# Designing a Minibinder for a Bacterial Peroxiredoxin

The target is a bacterial thioredoxin-dependent peroxiredoxin, an enzyme that reduces peroxides. Its binding site combines helices rich in charged side chains with loops that display phenylalanines.

Target sequence: MNTGDPAPDFEATTSNGEAFRLSDHRDKNVVVLFFYPQDGTPVCTKEACAFRDFYEDFVSAGAVVVGISKNGEASHQRFAAKNRLPFPLISDTGNRLRKLFGVESSFAIFPGRATYVIDRQGIVRHQFNSQFQGEKHVDEALEMVRRLASEGPSQPAVS

The starting design is a helical minibinder of 84 residues: SPEEKRAAAREYMRIIEEYEDEMARLRERIAELRRNAPDAAREEIEALMAQYREKMREREREMRRLERRHGGDPEEFIIWLFAQ

Every structure here is a model, and every verdict on binding is a prediction drawn from such a model, not a measurement. Each mutant is made from, and compared with, the best design so far, called the incumbent.

## Helix 1 and the target's aspartates

The p.Arg27Tyr change seems to hurt predicted binding. Binder Arg27, in helix 1, lies against target Ala50, Asp53 and Phe54 and forms salt bridges with Asp53 and Glu135. The mutant cannot be placed reliably on the target, so its contacts are unknown. A neutral, rigid ring is probably a poor substitute for a flexible cation between carboxylates.

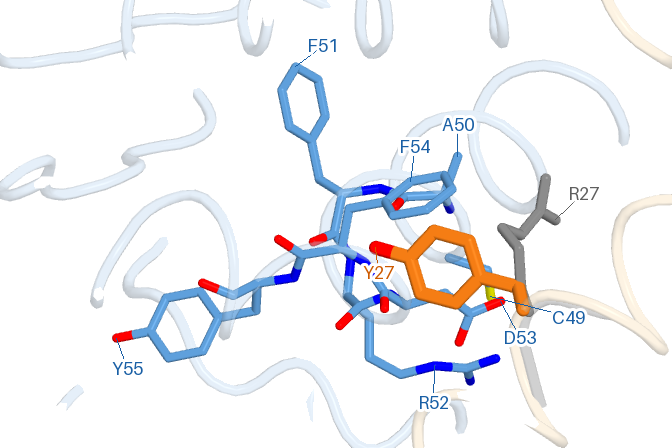
The p.Arg27Tyr mutant is laid onto the earlier pose, with the old side chain gray, the new one orange, and target residues including Ala50, Asp53 and Phe54 blue. Only one of the repeated predictions is pictured each time, with dashes for its possible hydrogen bonds; only those that persist from model to model count as bonds in the text.

The p.Arg34Gln replacement may render the binder less potent than the incumbent, according to the prediction. Further along helix 1, Arg34 pairs with target Asp57, despite lying near the like-charged target Arg146. This mutant also lacks a dependable pose, but the loss of charge is a plausible cause.

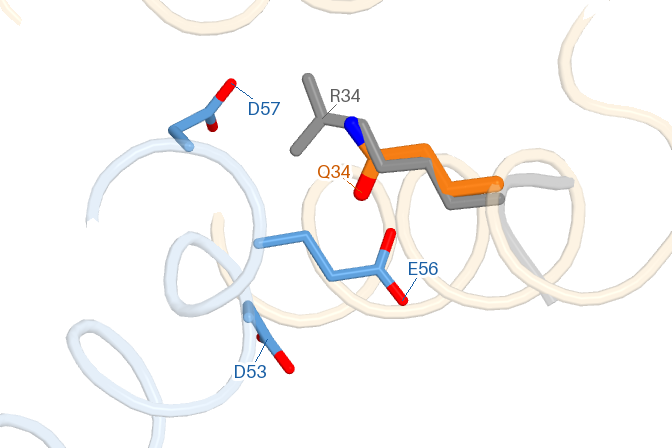
The p.Arg34Gln mutant is laid onto the earlier pose beside target Asp53, Glu56 and Asp57.

## Helices 1 and 2, on and off the binding face

If we introduce p.Glu46Ala, we see much tighter predicted binding. Neither side chain at this helix 2 position makes lasting contact with the target. Elsewhere, binder Ile16 gains packing against target Phe132, while binder Glu20 meets target Gly134 and hydrogen-bonds to the backbone of Lys136. Alanine favors helices and may act indirectly, though the contacts do not establish how. This mutant becomes the incumbent.

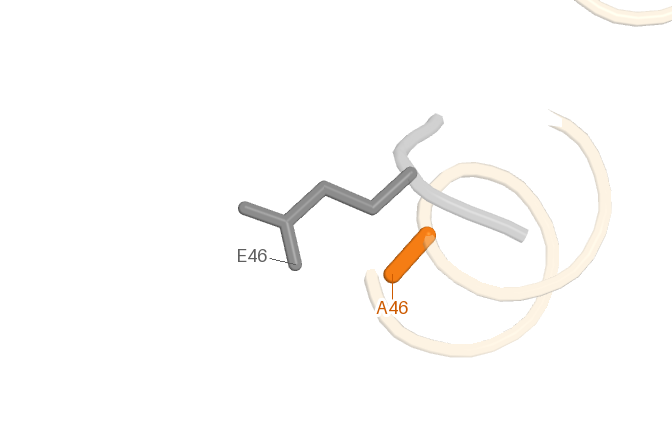
The p.Glu46Ala replacement is shown with no target residue near enough to draw.

Against the target, the p.Arg29Gln + p.Arg59Met form is predicted to perform far worse than the incumbent. Binder position 29, in helix 1, has no stable partner before or after. In helix 2, Arg59 rests against target Lys136 and forms a salt bridge with Asp139, whereas methionine only grazes target Gln133. Binder Glu20 also loses its newly gained contacts. The missing salt bridge is a reasonable suspect, but this mutant cannot separate the two replacements.

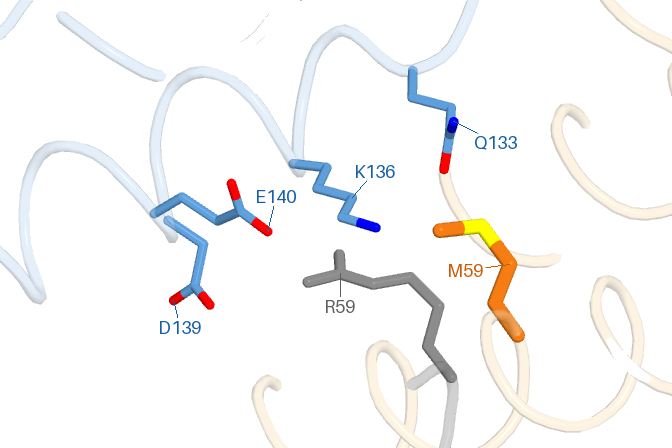
The p.Arg59Met replacement is shown with target Gln133, Lys136, Asp139 and Glu140.

The p.Glu20Gly form is predicted to grip the target more tightly. Glu20, in helix 1, pairs with target Lys46 and hydrogen-bonds to the target backbone from Gly134 to Lys136; glycine merely brushes Lys46 and Glu135. The binder shifts, giving up some packing while its Met23 settles against target Glu135 and its Arg53 gains a salt bridge with target Asp139. Removing even a well-connected side chain may thus allow a better overall fit. The replacement is carried forward alongside Ala46.

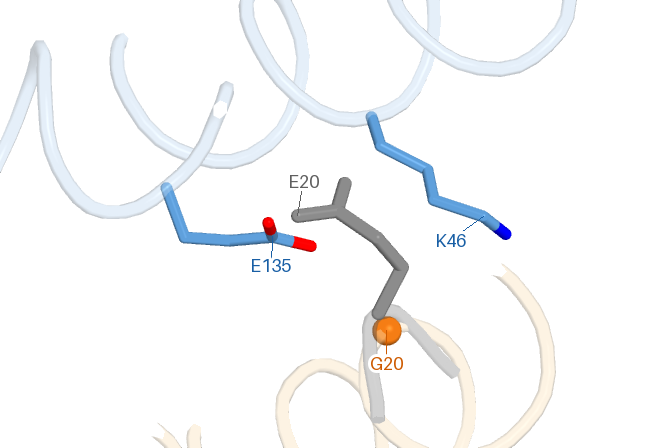
The p.Glu20Gly replacement is shown near target Lys46 and Glu135, with the old binder laid onto the new pose.

## The target's acidic surface

The p.Arg59Met change, now alone, seems to hurt predicted binding badly. In the shifted pose, binder Arg59 pairs with target Glu135, while methionine finds no lasting partner. Binder Arg27 picks up a bridge to Glu135, but binder Ile16 leaves target Phe132. A positive charge at position 59 appears hard to do without.

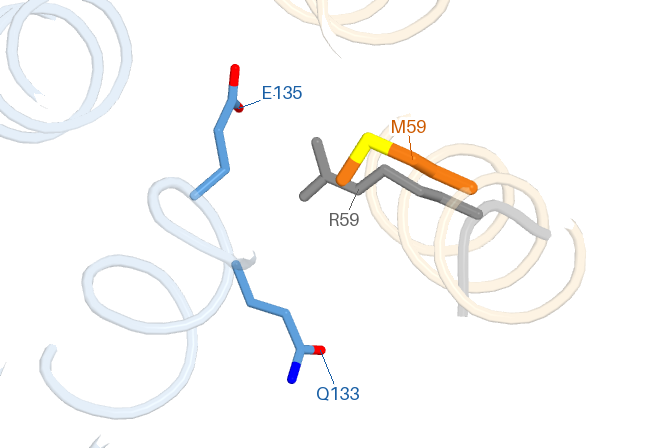
The p.Arg59Met replacement is shown with target Gln133 and Glu135.

Together, p.Tyr52Arg + p.Arg59Met may render the binder less potent than the incumbent, as modelled. At position 52 of helix 2, arginine keeps tyrosine's packing against target Phe54 and adds salt bridges with Glu135 and Asp139. However, binder position 59 loses its bridge to Glu135, and binder Arg53 loses its bridge to Asp139. The setback is smaller than with p.Arg59Met alone, suggesting that the new arginine partly compensates.

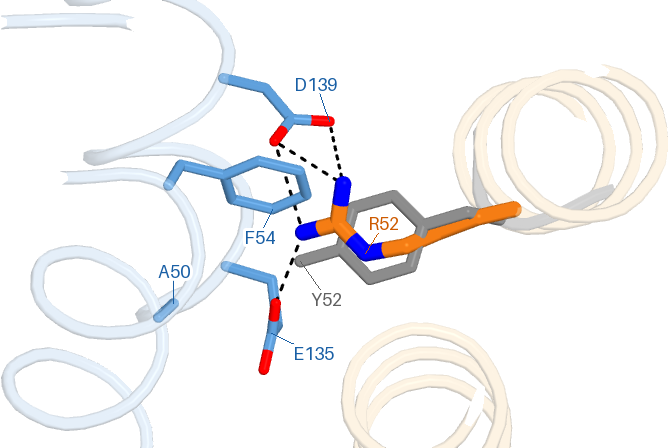
The p.Tyr52Arg replacement is shown with target Ala50, Phe54, Glu135 and Asp139.

If we introduce p.Arg34His, we see much looser predicted binding. The salt bridge to target Asp57 disappears, and histidine holds no steady contact. New packing elsewhere, including binder Phe82 against target Phe110, does not make up the difference. Like glutamine, histidine is shorter than arginine and largely uncharged, so reach and charge probably matter here.

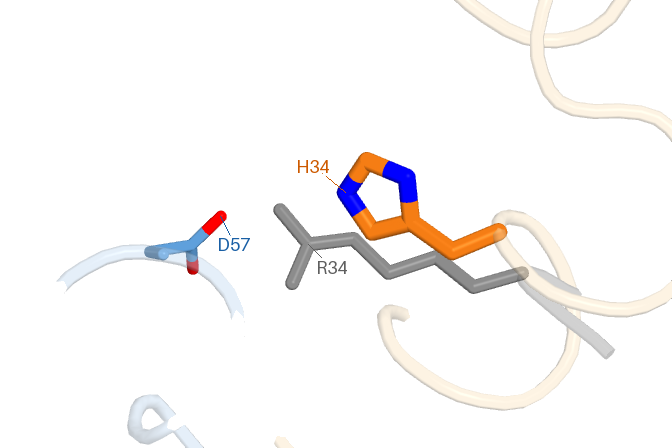
The p.Arg34His replacement is shown with target Asp57.

Against the target, the p.Gly20Glu + p.Arg59Met form is predicted to perform far worse than the incumbent. It restores glutamate where binder Gly20 skims target Lys46 and Glu135, and removes the arginine paired with Glu135. No trustworthy pose emerges, but the result agrees with the earlier single replacements at both positions.

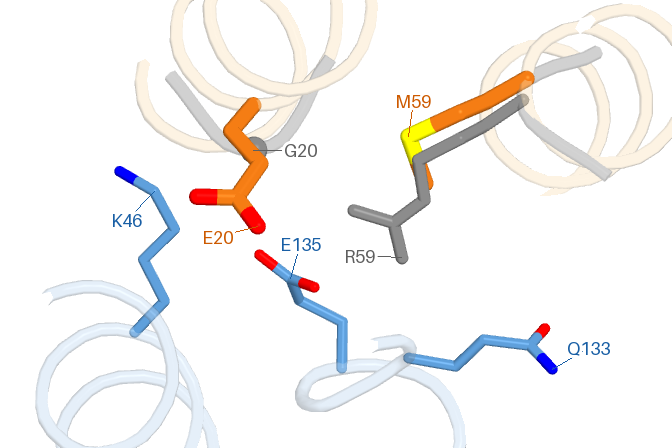
The p.Gly20Glu + p.Arg59Met mutant is laid onto the earlier pose beside target Lys46, Gln133 and Glu135.

## Around the target's phenylalanines

The p.Ile79Tyr form is predicted to grip the target about as tightly as the incumbent. Ile79, in helix 3, nestles against target Phe107 and Phe110. Tyrosine touches Phe107 and Ile109 instead, while binder Phe82 takes up contact with Phe110. This hydrophobic loop seems to accept either arrangement, and the incumbent keeps isoleucine.

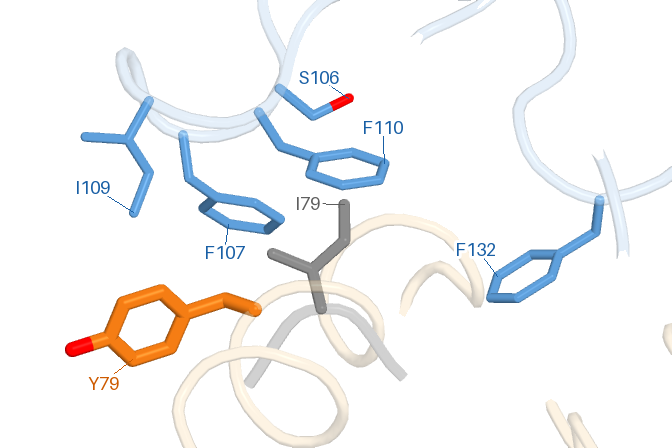
The p.Ile79Tyr replacement is shown with target residues including Phe107, Ile109 and Phe110.

The p.Arg27Trp change seems to hurt predicted binding severely. Binder Arg27 still lies across target Ala50 and Phe54 and pairs with Asp53, whereas the mutant's placement is too uncertain to interpret. As with tyrosine, an aromatic ring apparently cannot replace arginine's slender stem and charged tip.

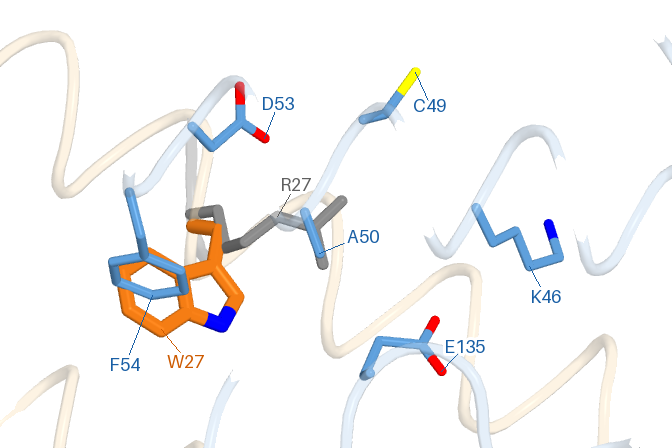
The p.Arg27Trp mutant is laid onto the earlier pose near target residues including Ala50, Asp53, Phe54 and Glu135.

## The target segment from Ser130 to Lys136

The p.Glu60His replacement may leave the binder about as potent as the incumbent, according to the prediction. Glu60, in helix 2, forms a salt bridge with target Lys136; histidine only skims target Gln133, while binder Met13 gains contact with target Pro42. This salt bridge therefore looks dispensable, though the replacement is not kept.

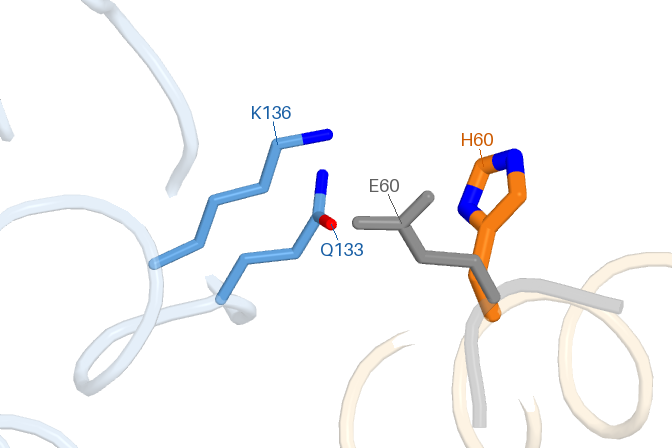
The p.Glu60His replacement is shown with target Gln133 and Lys136.

If we introduce p.Ser1Gly + p.Gly72Ile, we see tighter predicted binding. Both binder positions lie outside the helices, and neither engages the target steadily before or after. Binder Glu75 trades packing against target Gln131 for packing and a hydrogen bond with Ser130, and binder Ile78 moves from target Phe132 to Phe110. Isoleucine might reshape the loop before helix 3, but neither replacement can be credited alone. Both enter the incumbent.

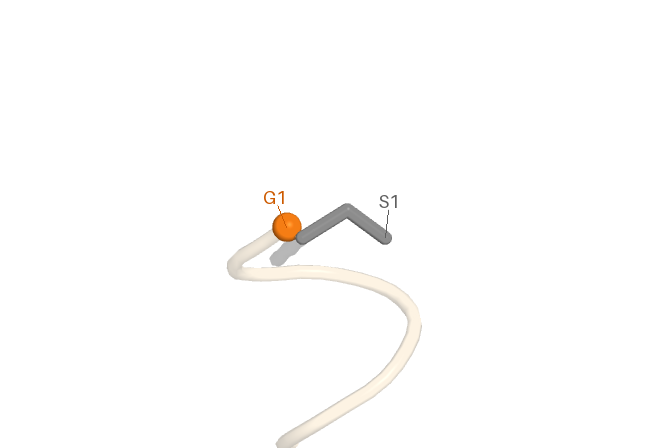
The p.Ser1Gly replacement is shown with the old binder laid onto the new pose and no target residue near enough to draw.

Against the target, the p.Arg59Tyr form is predicted to perform far worse than the incumbent. Tyrosine gives up the salt bridge with target Glu135, leaning instead on target Phe132 and hydrogen-bonding to its backbone. Binder Ile16 loses its own contact with Phe132. Taken with the methionine results, this suggests that new neutral contacts do not repay the lost charge.

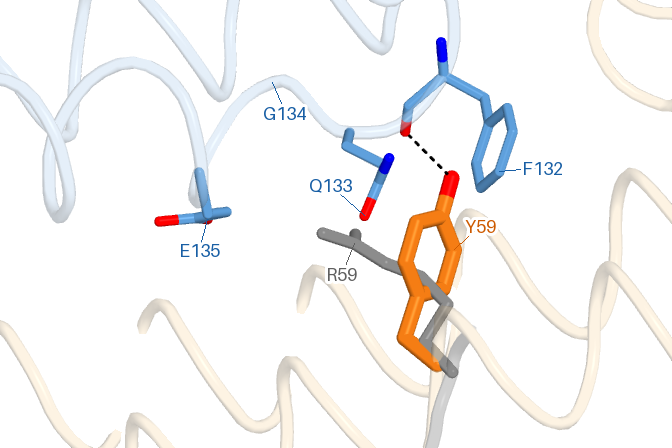
The p.Arg59Tyr replacement is shown with target Phe132, Gln133, Gly134 and Glu135.

The p.Glu60Ile form is predicted to grip the target much less tightly. The bridge to target Lys136 gives way to packing against Gln133. Histidine loses the same bridge without penalty, so that loss alone is an unlikely explanation. A nonpolar, beta-branched side chain may be ill suited to this helical position among polar neighbors.

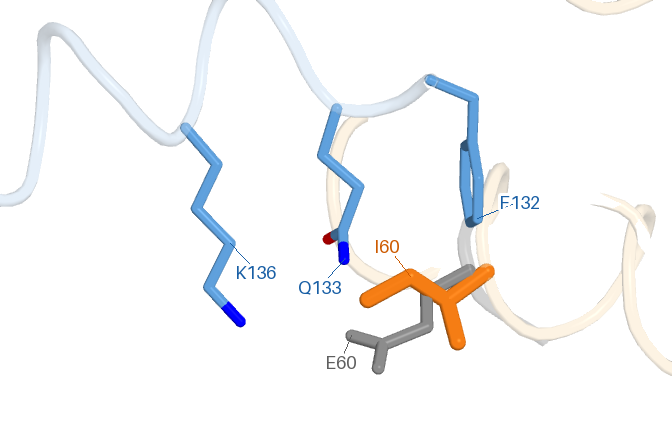
The p.Glu60Ile replacement is shown with target Phe132, Gln133 and Lys136.

## The interface as a whole

The best design carries p.Ser1Gly + p.Glu20Gly + p.Glu46Ala + p.Gly72Ile and is predicted, with a confidently modelled interface, to bind far better than the start.

Final sequence: GPEEKRAAAREYMRIIEEYGDEMARLRERIAELRRNAPDAAREEIAALMAQYREKMREREREMRRLERRHGIDPEEFIIWLFAQ

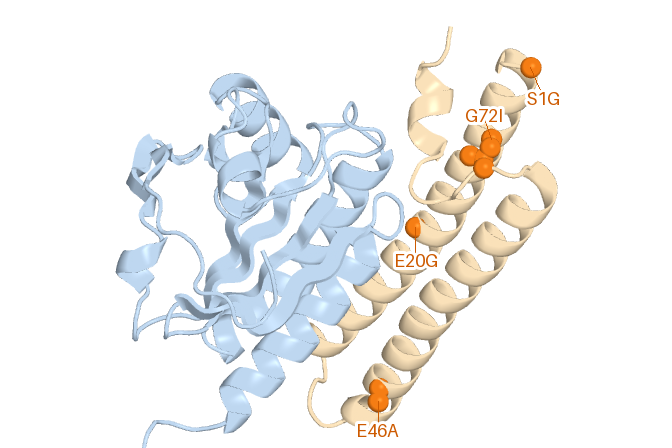
The final complex shows the target in pale blue and the binder in pale orange, with side chains that differ from the start as orange spheres.

The predictions favor arginines at binder positions 27, 34 and 59, facing target Asp53, Asp57 and Glu135 respectively. Hydrophobic packing accompanies these charges: binder Met49 and Tyr52 cover target Phe54, binder Ile16, Met63 and Pro74 surround target Phe132, and binder Ile78 and Ile79 meet target Phe110 and Phe107. Tyrosine serves about equally well at position 79.

The predictions also favor glycine over glutamate at binder position 20, where the target passes close by. Away from direct contact, they favor alanine at 46 and the Gly1 and Ile72 pair. Binder position 60 accepts polar glutamate or histidine. The changes to avoid, on this evidence, are isoleucine at 60 and neutral or aromatic substitutes for the arginines at 27, 34 and 59.